The target is the bacterial low molecular weight protein-tyrosine-phosphatase YwlE.

Target sequence: MNFLFICSKNQWRSPTAERIFGSHIGIHTRSAGTSRNARHSVNHADIEWADLIFVMEHKHKKHLAQYFGNLLSTKTVIVLDISDDYGYMDDELIEILTLSVSPYLPSLEPTT

Starting nanobody, numbered sequentially along the chain: QVQLVESGGGLVQAGGSLRLSCAASGFTFSRYLMAWYRQAPGKQRELVAAILSRGGTRYADFVKGRFTISRGNAKNTVYLQMNSLSVEDTAVYYCATYLLSGDGYLRMYWGQGTQVTVSS

Co-folded model of the target and the binder:
């Protein structure tokens, strides 16, 4: 399954999500930003690639609807409600992402 | 190795209270979130409450202020105070955590569970 994570500048929240879920069996991750000056600005190819789209705030969903409306209408968009209060790989951010995204992951394999 | 041991379950009348405890070992408790899940017969396991390593809390909508999660980092223990219990709260309650392993996989661990039964 292809997970796309969206925040504004693609510096902290969405790259953290991309990294921590990117090694999961059966999951491929990308991240992007809604801002024109983002590290990677979201484009049509990203939206087409995604099976699930996770956005950090409602404003990101609104942005995607405005700029990708027809393409987005066939996609599932999940709003995580994670504010811009965290740096890259912040421990609390990792915990919040874990709680919010894990319901959409395939079953986790047990250790021993 | 990771171990989570729940206790404090039992039979209680509707409107009553119980306090669940979960003793944790095998990882650095204070660095990781802890959560309570429950599973009623024939239903899927569902999140009840979570407490983050820095103390932030999250509750399922059905909790509606009746339950309080807390943690004692010195005792490696997470608690669930359950008040105003109803028959719909009858389930096995599981303590859980999520660890990011060295191989990069997110792994969920939970204990054997403790039965909570609410009689009308």
């Amino acid at each position: 399954m292809n997970f796309l994570f969206i925040c504004s500048k693609n510096q902290w929240r969405s790259p953290t999500a991309e990294r921590i879920f990117g090694s999961h069996i059966g999951i491929h991750t990308r991240s992007a930003g809604t801002s024109r000056n983002a590290r990677h600005s979201v484009n049509h190819a990203d939206i087409e690639w995604a099976d699930l789209i996770f956005v950090m705030e409602h404003k990101h969903k609104k942005h995607l609807a405005q700029y990708f409306g027809n393409l987005l209408s066939t996609k599932t968009v999940i709003v995580l409600d994670i504010s811009d209060d965290y740096g890259y790989m912040d421990d609390e951010l990792i915990e919040i992402l874990t709680l919010s995204v894990s319901p959409y992951l395939p079953s986790l394999e047990p250790t021993t | 190795q990771v171990q989570l041991v729940e206790s404090g379950g039992g039979l209680v009348q509707a409107g009553g209270s119980l306090r669940l405890s979960c003793a944790a070992s095998g990882f650095t408790f204070s660095r990781y979130l802890m959560a309570w899940y429950r599973q009623a017969p024939g239903k899927q396991r569902e999140l009840v409450a979570a407490i983050l390593s820095r103390g932030g809390t999250r509750y399922a909508d059905f909790v509606k202020g009746r339950f309080t999660i807390s943690r004692g980092n010195a005792k490696n223990t997470v608690y669930l105070q359950m008040n105003s219990l109803s028959v719909e709260d009858t389930a096995v309650y599981y303590c859980a955590t999520y660890l990011l392993s060295g191989d990069g996989y997110l792994r969920m661990y939970w204990g054997q569970g403790t039965q909570v039964t609410v009689s009308s």

None of these binders has been made or assayed, so every structure and binding effect here is a prediction.

## Variant 1

The binder's Tyr109, in CDR3, rests against target Thr111. What does Tyr109→Val do?

Result: Predicted binding is about the same. Valine finds no lasting partner and binder Tyr105 leaves target Ile25, so these contacts appear dispensable. The parent sequence, meaning the best design so far, changes only when a variant improves on it.

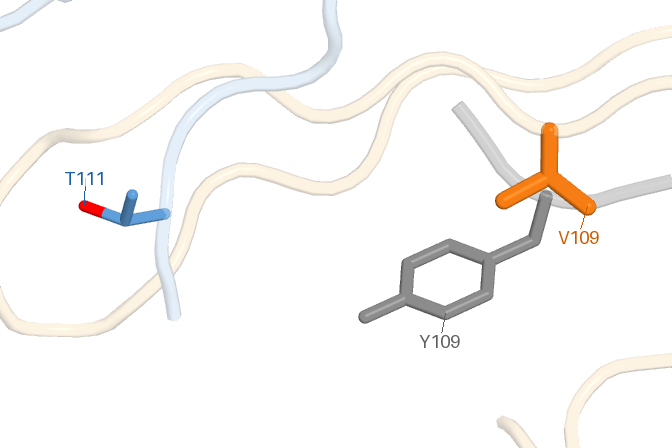
Tyr109→Val beside target Thr111, with the old side chain gray, the new one orange and target residues blue. Here and below, any dashes link polar atoms that lie close in one sampled model; the discussion ignores those that don't recur across predictions.

## Variant 2

In CDR2, Ala50 sits against target Leu99, while Arg54 grazes target Glu92. How does Ala50→Leu/Arg54→Lys fare?

Result: The modelled interface deteriorates sharply, and no reliable pose emerges. Leucine may crowd Leu99, though the two swaps cannot be judged separately.

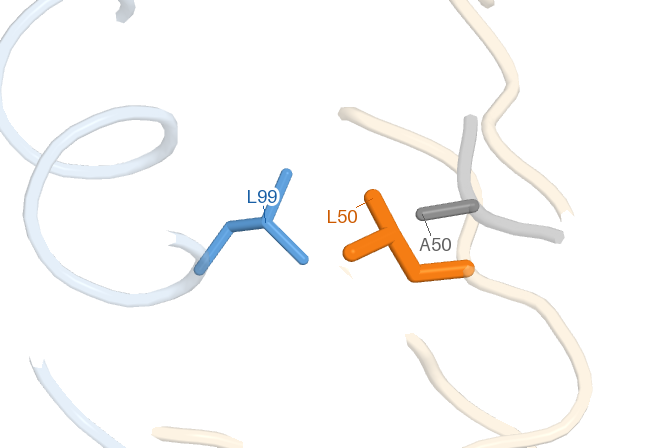
Ala50→Leu beside target Leu99.

## Variant 3

Ala50→Met/Tyr109→Leu replaces the binder residues touching target Leu99 and Thr111, respectively. What follows?

Result: A large predicted loss, with no dependable placement of the binder. Since position 109 tolerates valine, the bulk of methionine at 50 is the likelier cause.

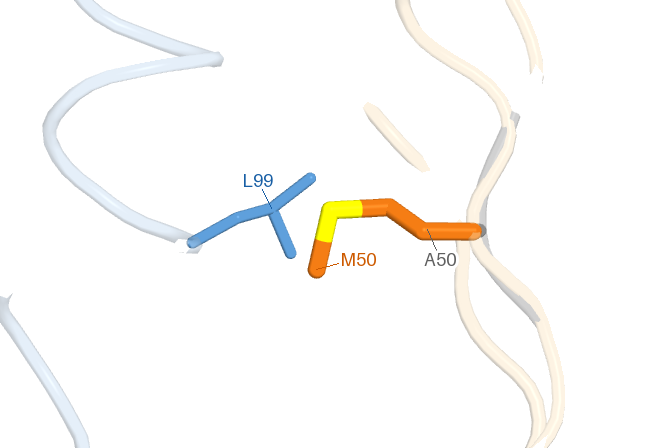
Ala50→Met near target Leu99, overlaid on the parent's pose.

## Variant 4

Arg107 in CDR3 only brushes target Glu109 and Thr111. Does Arg107→Trp make a difference?

Result: The modelled interface holds level. Tryptophan makes no consistent contact, perhaps because it lies at the rim, and binder Tyr105 slips off target Ile25.

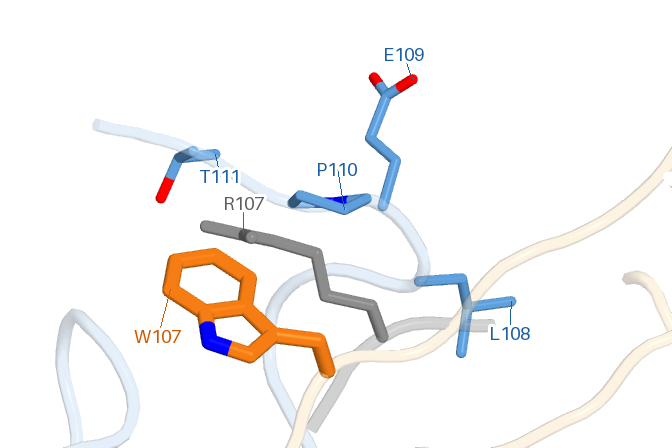
Arg107→Trp with target Leu108, Glu109, Pro110 and Thr111.

## Variant 5

Ser53 in CDR2 hydrogen-bonds to target Glu95 through its backbone and side chain. What happens with Ser53→Thr?

Result: There is no clear predicted gain or loss. Threonine retains a hydroxyl and the bonds to Glu95, which probably explains the tolerance. The pose shifts: binder Tyr37 bonds to the backbone of target Leu99, binder Arg58 trades target Ser100 for Ile96, binder Leu106 leaves target Thr98, and binder Asp61 nears the target's similarly charged Asp81.

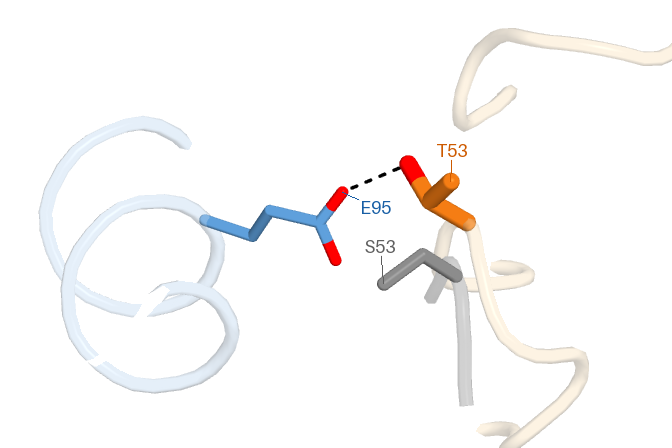
Ser53→Thr beside target Glu95.

## Variant 6

Tyr98 in CDR3 lies against target Thr98 and Ser102. What is the effect of Tyr98→Asn?

Result: The variant is predicted to bind worse, and its pose is uncertain. Small, polar asparagine probably offers this target helix too little nonpolar surface.

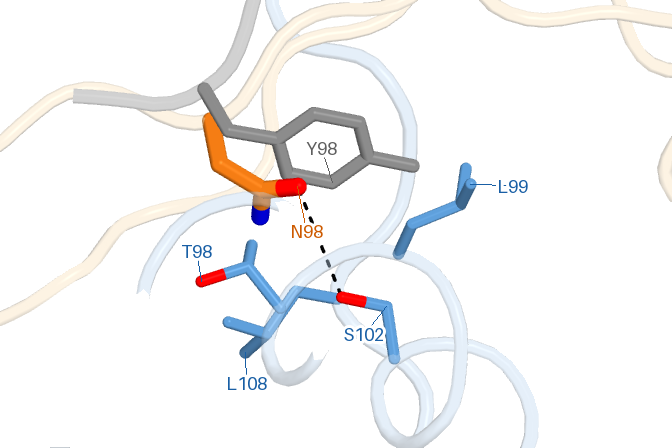
Tyr98→Asn with target Thr98, Leu99, Ser102 and Leu108.

## Variant 7

Arg107→Lys keeps the positive charge where the binder skims target Glu109 and Thr111. Does the swap matter?

Result: Predicted binding hardly moves. Lysine has no stable partner, suggesting that arginine's glancing contacts contribute little.

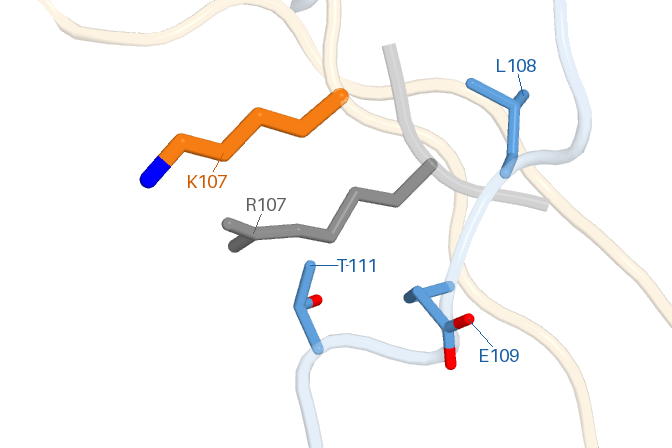
Arg107→Lys with target Leu108, Glu109 and Thr111.

## Variant 8

Ser53→Asp replaces the binder serine that hydrogen-bonds to target Glu95. How does the interface respond?

Result: The modelled interface deteriorates greatly, leaving no trustworthy pose. Unlike serine or threonine, aspartate has no hydroxyl to donate a hydrogen bond, and its charge likely repels Glu95.

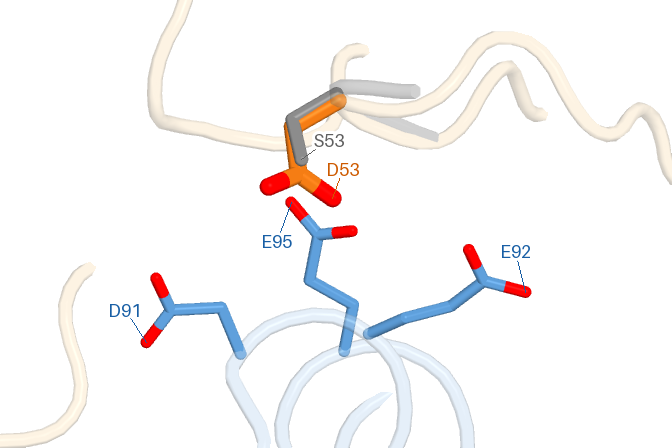
Ser53→Asp overlaid on the parent's pose, with target Asp91, Glu92 and Glu95.

## Variant 9

The binder's Ala50 touches target Leu99. What comes of Ala50→Asp?

Result: The predicted loss is large, and the binder cannot be placed reliably. Burying a charge against leucine is probably costly. Every replacement tried here is also bigger than alanine, so space may be tight.

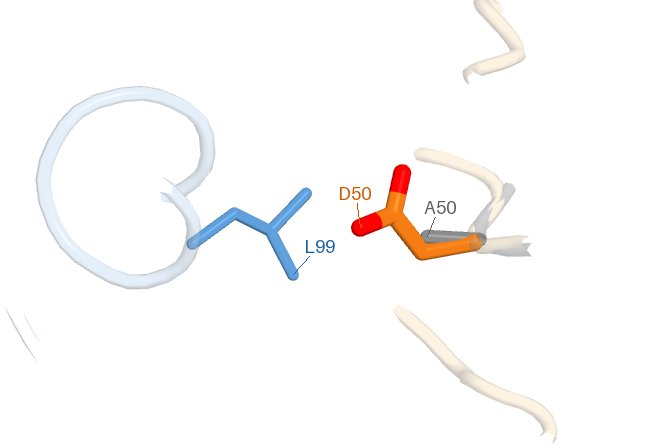
Ala50→Asp near target Leu99, superimposed on the parent's pose.

## Variant 10

Arg58 in CDR2 hydrogen-bonds to target Ser100. What does Arg58→Ser change?

Result: The variant is predicted to bind about as well as the parent sequence. Serine makes no persistent contact, so the bond seems expendable. Elsewhere, binder Leu106 meets target Phe21 and binder Tyr105 loses target Ile25.

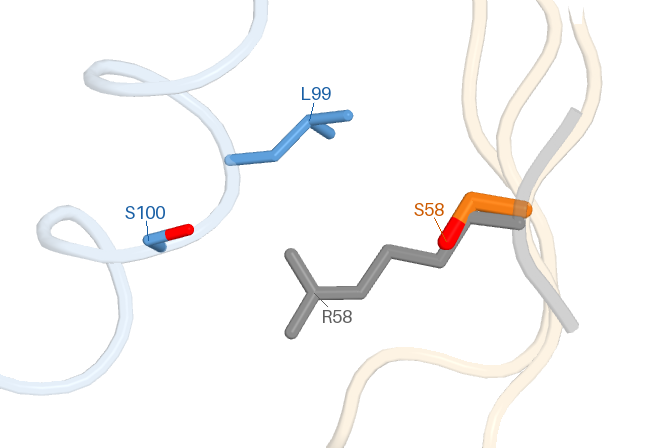
Arg58→Ser with target Leu99 and Ser100.

## Variant 11

Leu52 in CDR2 nestles against target Glu92, Glu95 and Ile96. How does Leu52→Glu compare?

Result: It is predicted to bind far worse, with no settled pose. Glutamate likely sacrifices nonpolar contact with Ile96 while bringing negative charge to an acidic patch.

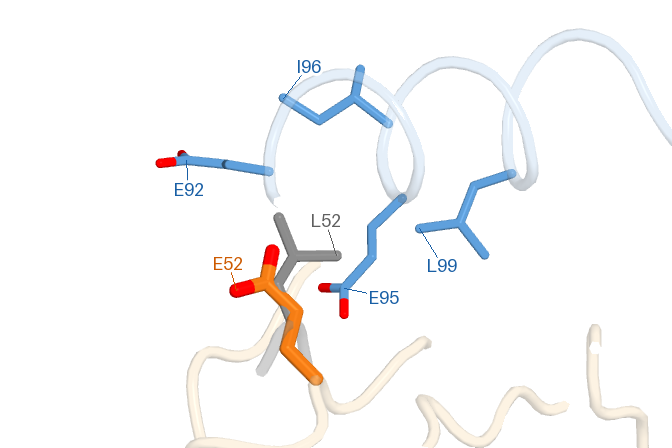
Leu52→Glu with target Glu92, Glu95, Ile96 and Leu99.

## Variant 12

Binder Leu52 contacts target Glu92, Glu95 and Ile96, while Tyr105 in CDR3 leans on target His24 and Ile25. What about Leu52→His/Tyr105→Ile?

Result: A steep predicted loss follows, and the pose is unresolved. Polar histidine may suit leucine's site poorly, as glutamate seems to, but the swap at 105 could contribute.

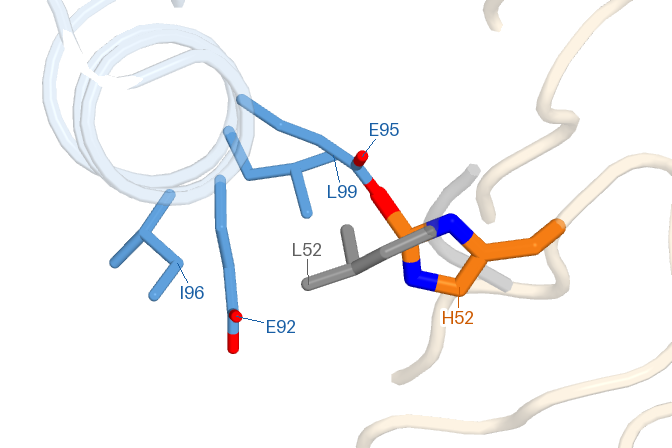
Leu52→His with target Glu92, Glu95, Ile96 and Leu99.

## Variant 13

Binder Arg107 lightly touches target Glu109 and Thr111. Where does Arg107→Phe lead?

Result: The modelled interface is essentially no better or worse. Phenylalanine merely grazes target Leu108. With aromatic and basic side chains alike tolerated, this position looks peripheral.

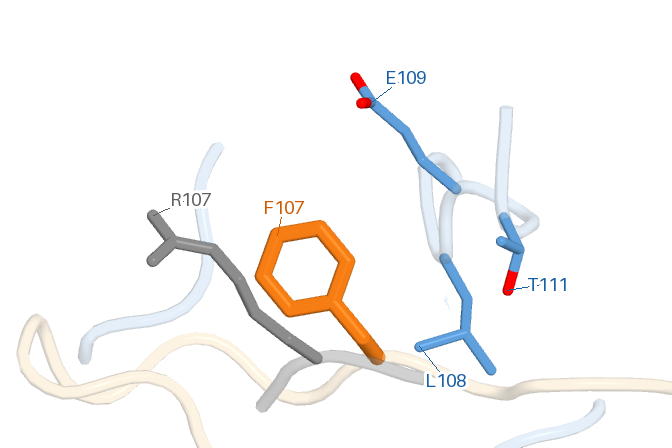
Arg107→Phe with target Leu108, Glu109 and Thr111.

## Variant 14

Leu33 in CDR1 presses on target Glu95 and Leu99, and its backbone hydrogen-bonds to Glu95. What does Leu33→Glu do?

Result: The modelled interface deteriorates severely, without a credible pose. The new carboxylate probably repels Glu95 and makes a poor neighbour for Leu99.

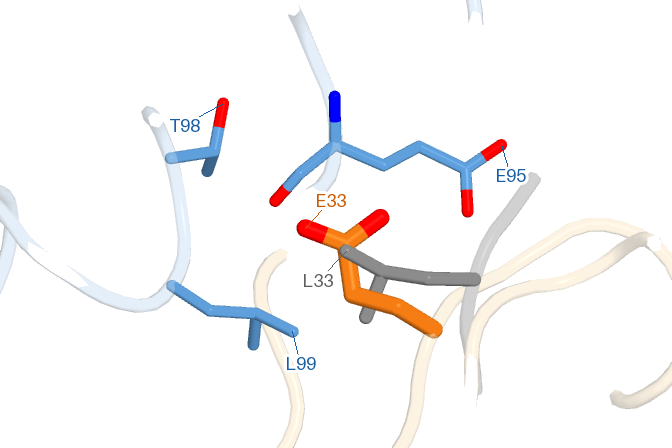
Leu33→Glu with target Glu95, Thr98 and Leu99.

## Variant 15

Gly56 in CDR2 has no regular target partner, while binder Tyr105 contacts target His24 and Ile25. How does Gly56→Arg/Tyr105→Leu fare?

Result: A predicted gain, and both swaps enter the parent sequence. Arg56 forms a salt bridge with target Glu92 and a hydrogen bond to target Tyr86. The new leucine only brushes target Ser23 and His24, and binder Arg58 loses its bond to target Ser100. Arginine's match to the acidic patch plausibly drives the gain, though neither swap is tested alone.

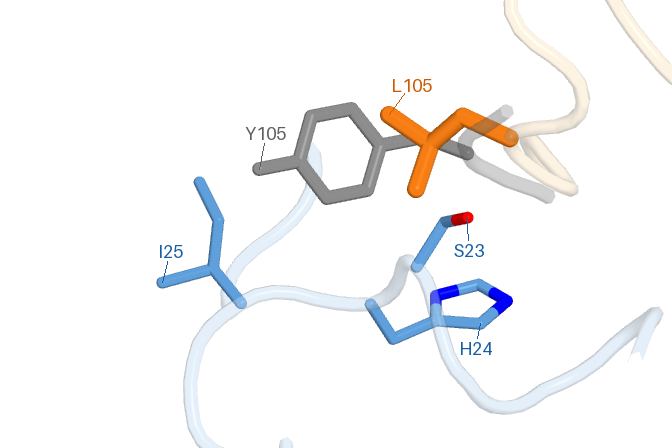
Tyr105→Leu with target Ser23, His24 and Ile25.

## Variant 16

In the new parent sequence, Leu33 touches target Glu95 and hydrogen-bonds to it through the backbone. What happens with Leu33→Pro?

Result: The modelled interface improves, and the swap is kept. Proline, lacking a backbone NH, gives up the hydrogen bond but contacts target Glu95 and Leu99. Binder Ala35 now meets Leu99, while framework Tyr37 bonds to that residue's backbone and touches target Pro103. Binder Leu47 and Ala50 lose Leu99, and binder Tyr98 loses target Ser102. Compact and uncharged, proline may let the binder settle more favorably against the helix.

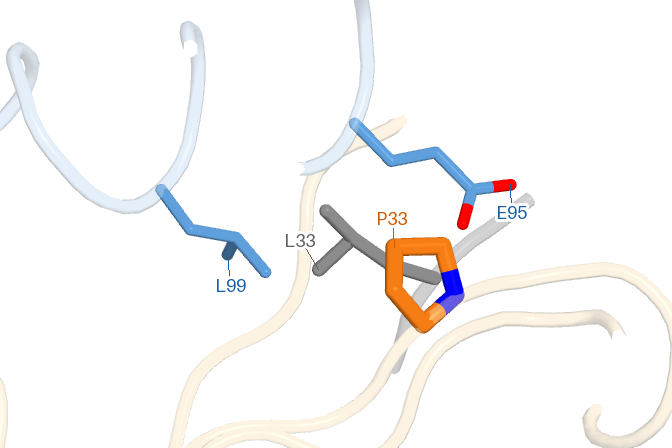
Leu33→Pro with target Glu95 and Leu99.

## Variant 17

Binder Tyr98 now rests on target Glu95 and Thr98. What is the effect of Tyr98→Leu?

Result: The variant is predicted to bind better and becomes the parent sequence. Leucine keeps those contacts and adds target Leu99. Binder Tyr37 also closes against Leu99 as binder Pro33 and Ala35 withdraw, and framework Gln44 meets target Tyr104. Leucine probably supplies the nonpolar surface that asparagine lacks, in a shape that fits better than tyrosine's ring.

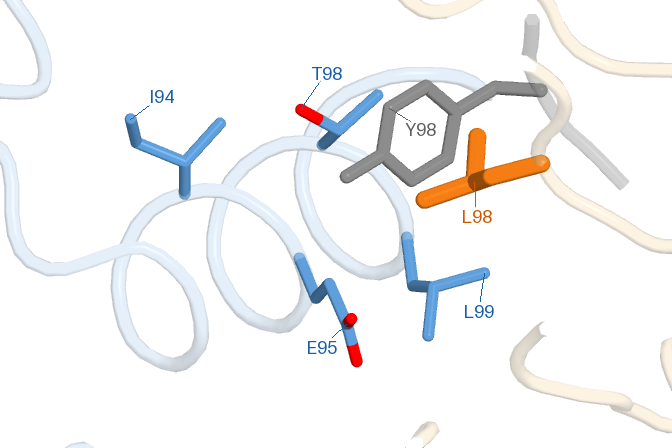
Tyr98→Leu with target Ile94, Glu95, Thr98 and Leu99.

## What the predictions favor

The best design carries Leu33→Pro/Gly56→Arg/Tyr98→Leu/Tyr105→Leu. It is predicted to bind far better than the starting nanobody, and its interface is modelled with confidence.

Final sequence: QVQLVESGGGLVQAGGSLRLSCAASGFTFSRYPMAWYRQAPGKQRELVAAILSRGRTRYADFVKGRFTISRGNAKNTVYLQMNSLSVEDTAVYYCATLLLSGDGLLRMYWGQGTQVTVSS

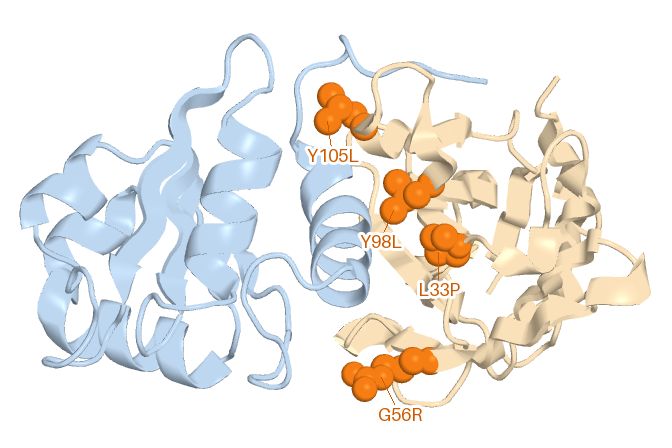
The whole final complex, with the target pale blue, the binder pale orange and side chains that differ from the start as orange spheres.

The predictions favor nonpolar side chains along the target's helical stretch from Glu92 to Leu99: proline at binder position 33 and leucine at 52 and 98. Beside these, they favor a small hydroxyl side chain at 53 to bond with target Glu95, and probably arginine at 56 to pair with target Glu92 and Tyr86.

Other residues extend the final modelled interface. Framework Tyr37 and Gln44 bond to the target backbone at Leu99 and Pro103, binder Met108 lies against target Leu99 and Ser102, and binder Asp61 bonds to target His58 despite sitting near target Asp81. No variant tests these binder positions. Binder Arg58 ends up bonding to the backbone of target Leu80 and Asp81, although serine is tolerated there in the starting design. Binder positions 107 and 109 appear to matter little.

The predictions argue against acidic residues at binder positions 33, 50, 52 and 53, against a small polar residue at 98, and probably against anything bulkier than alanine at 50.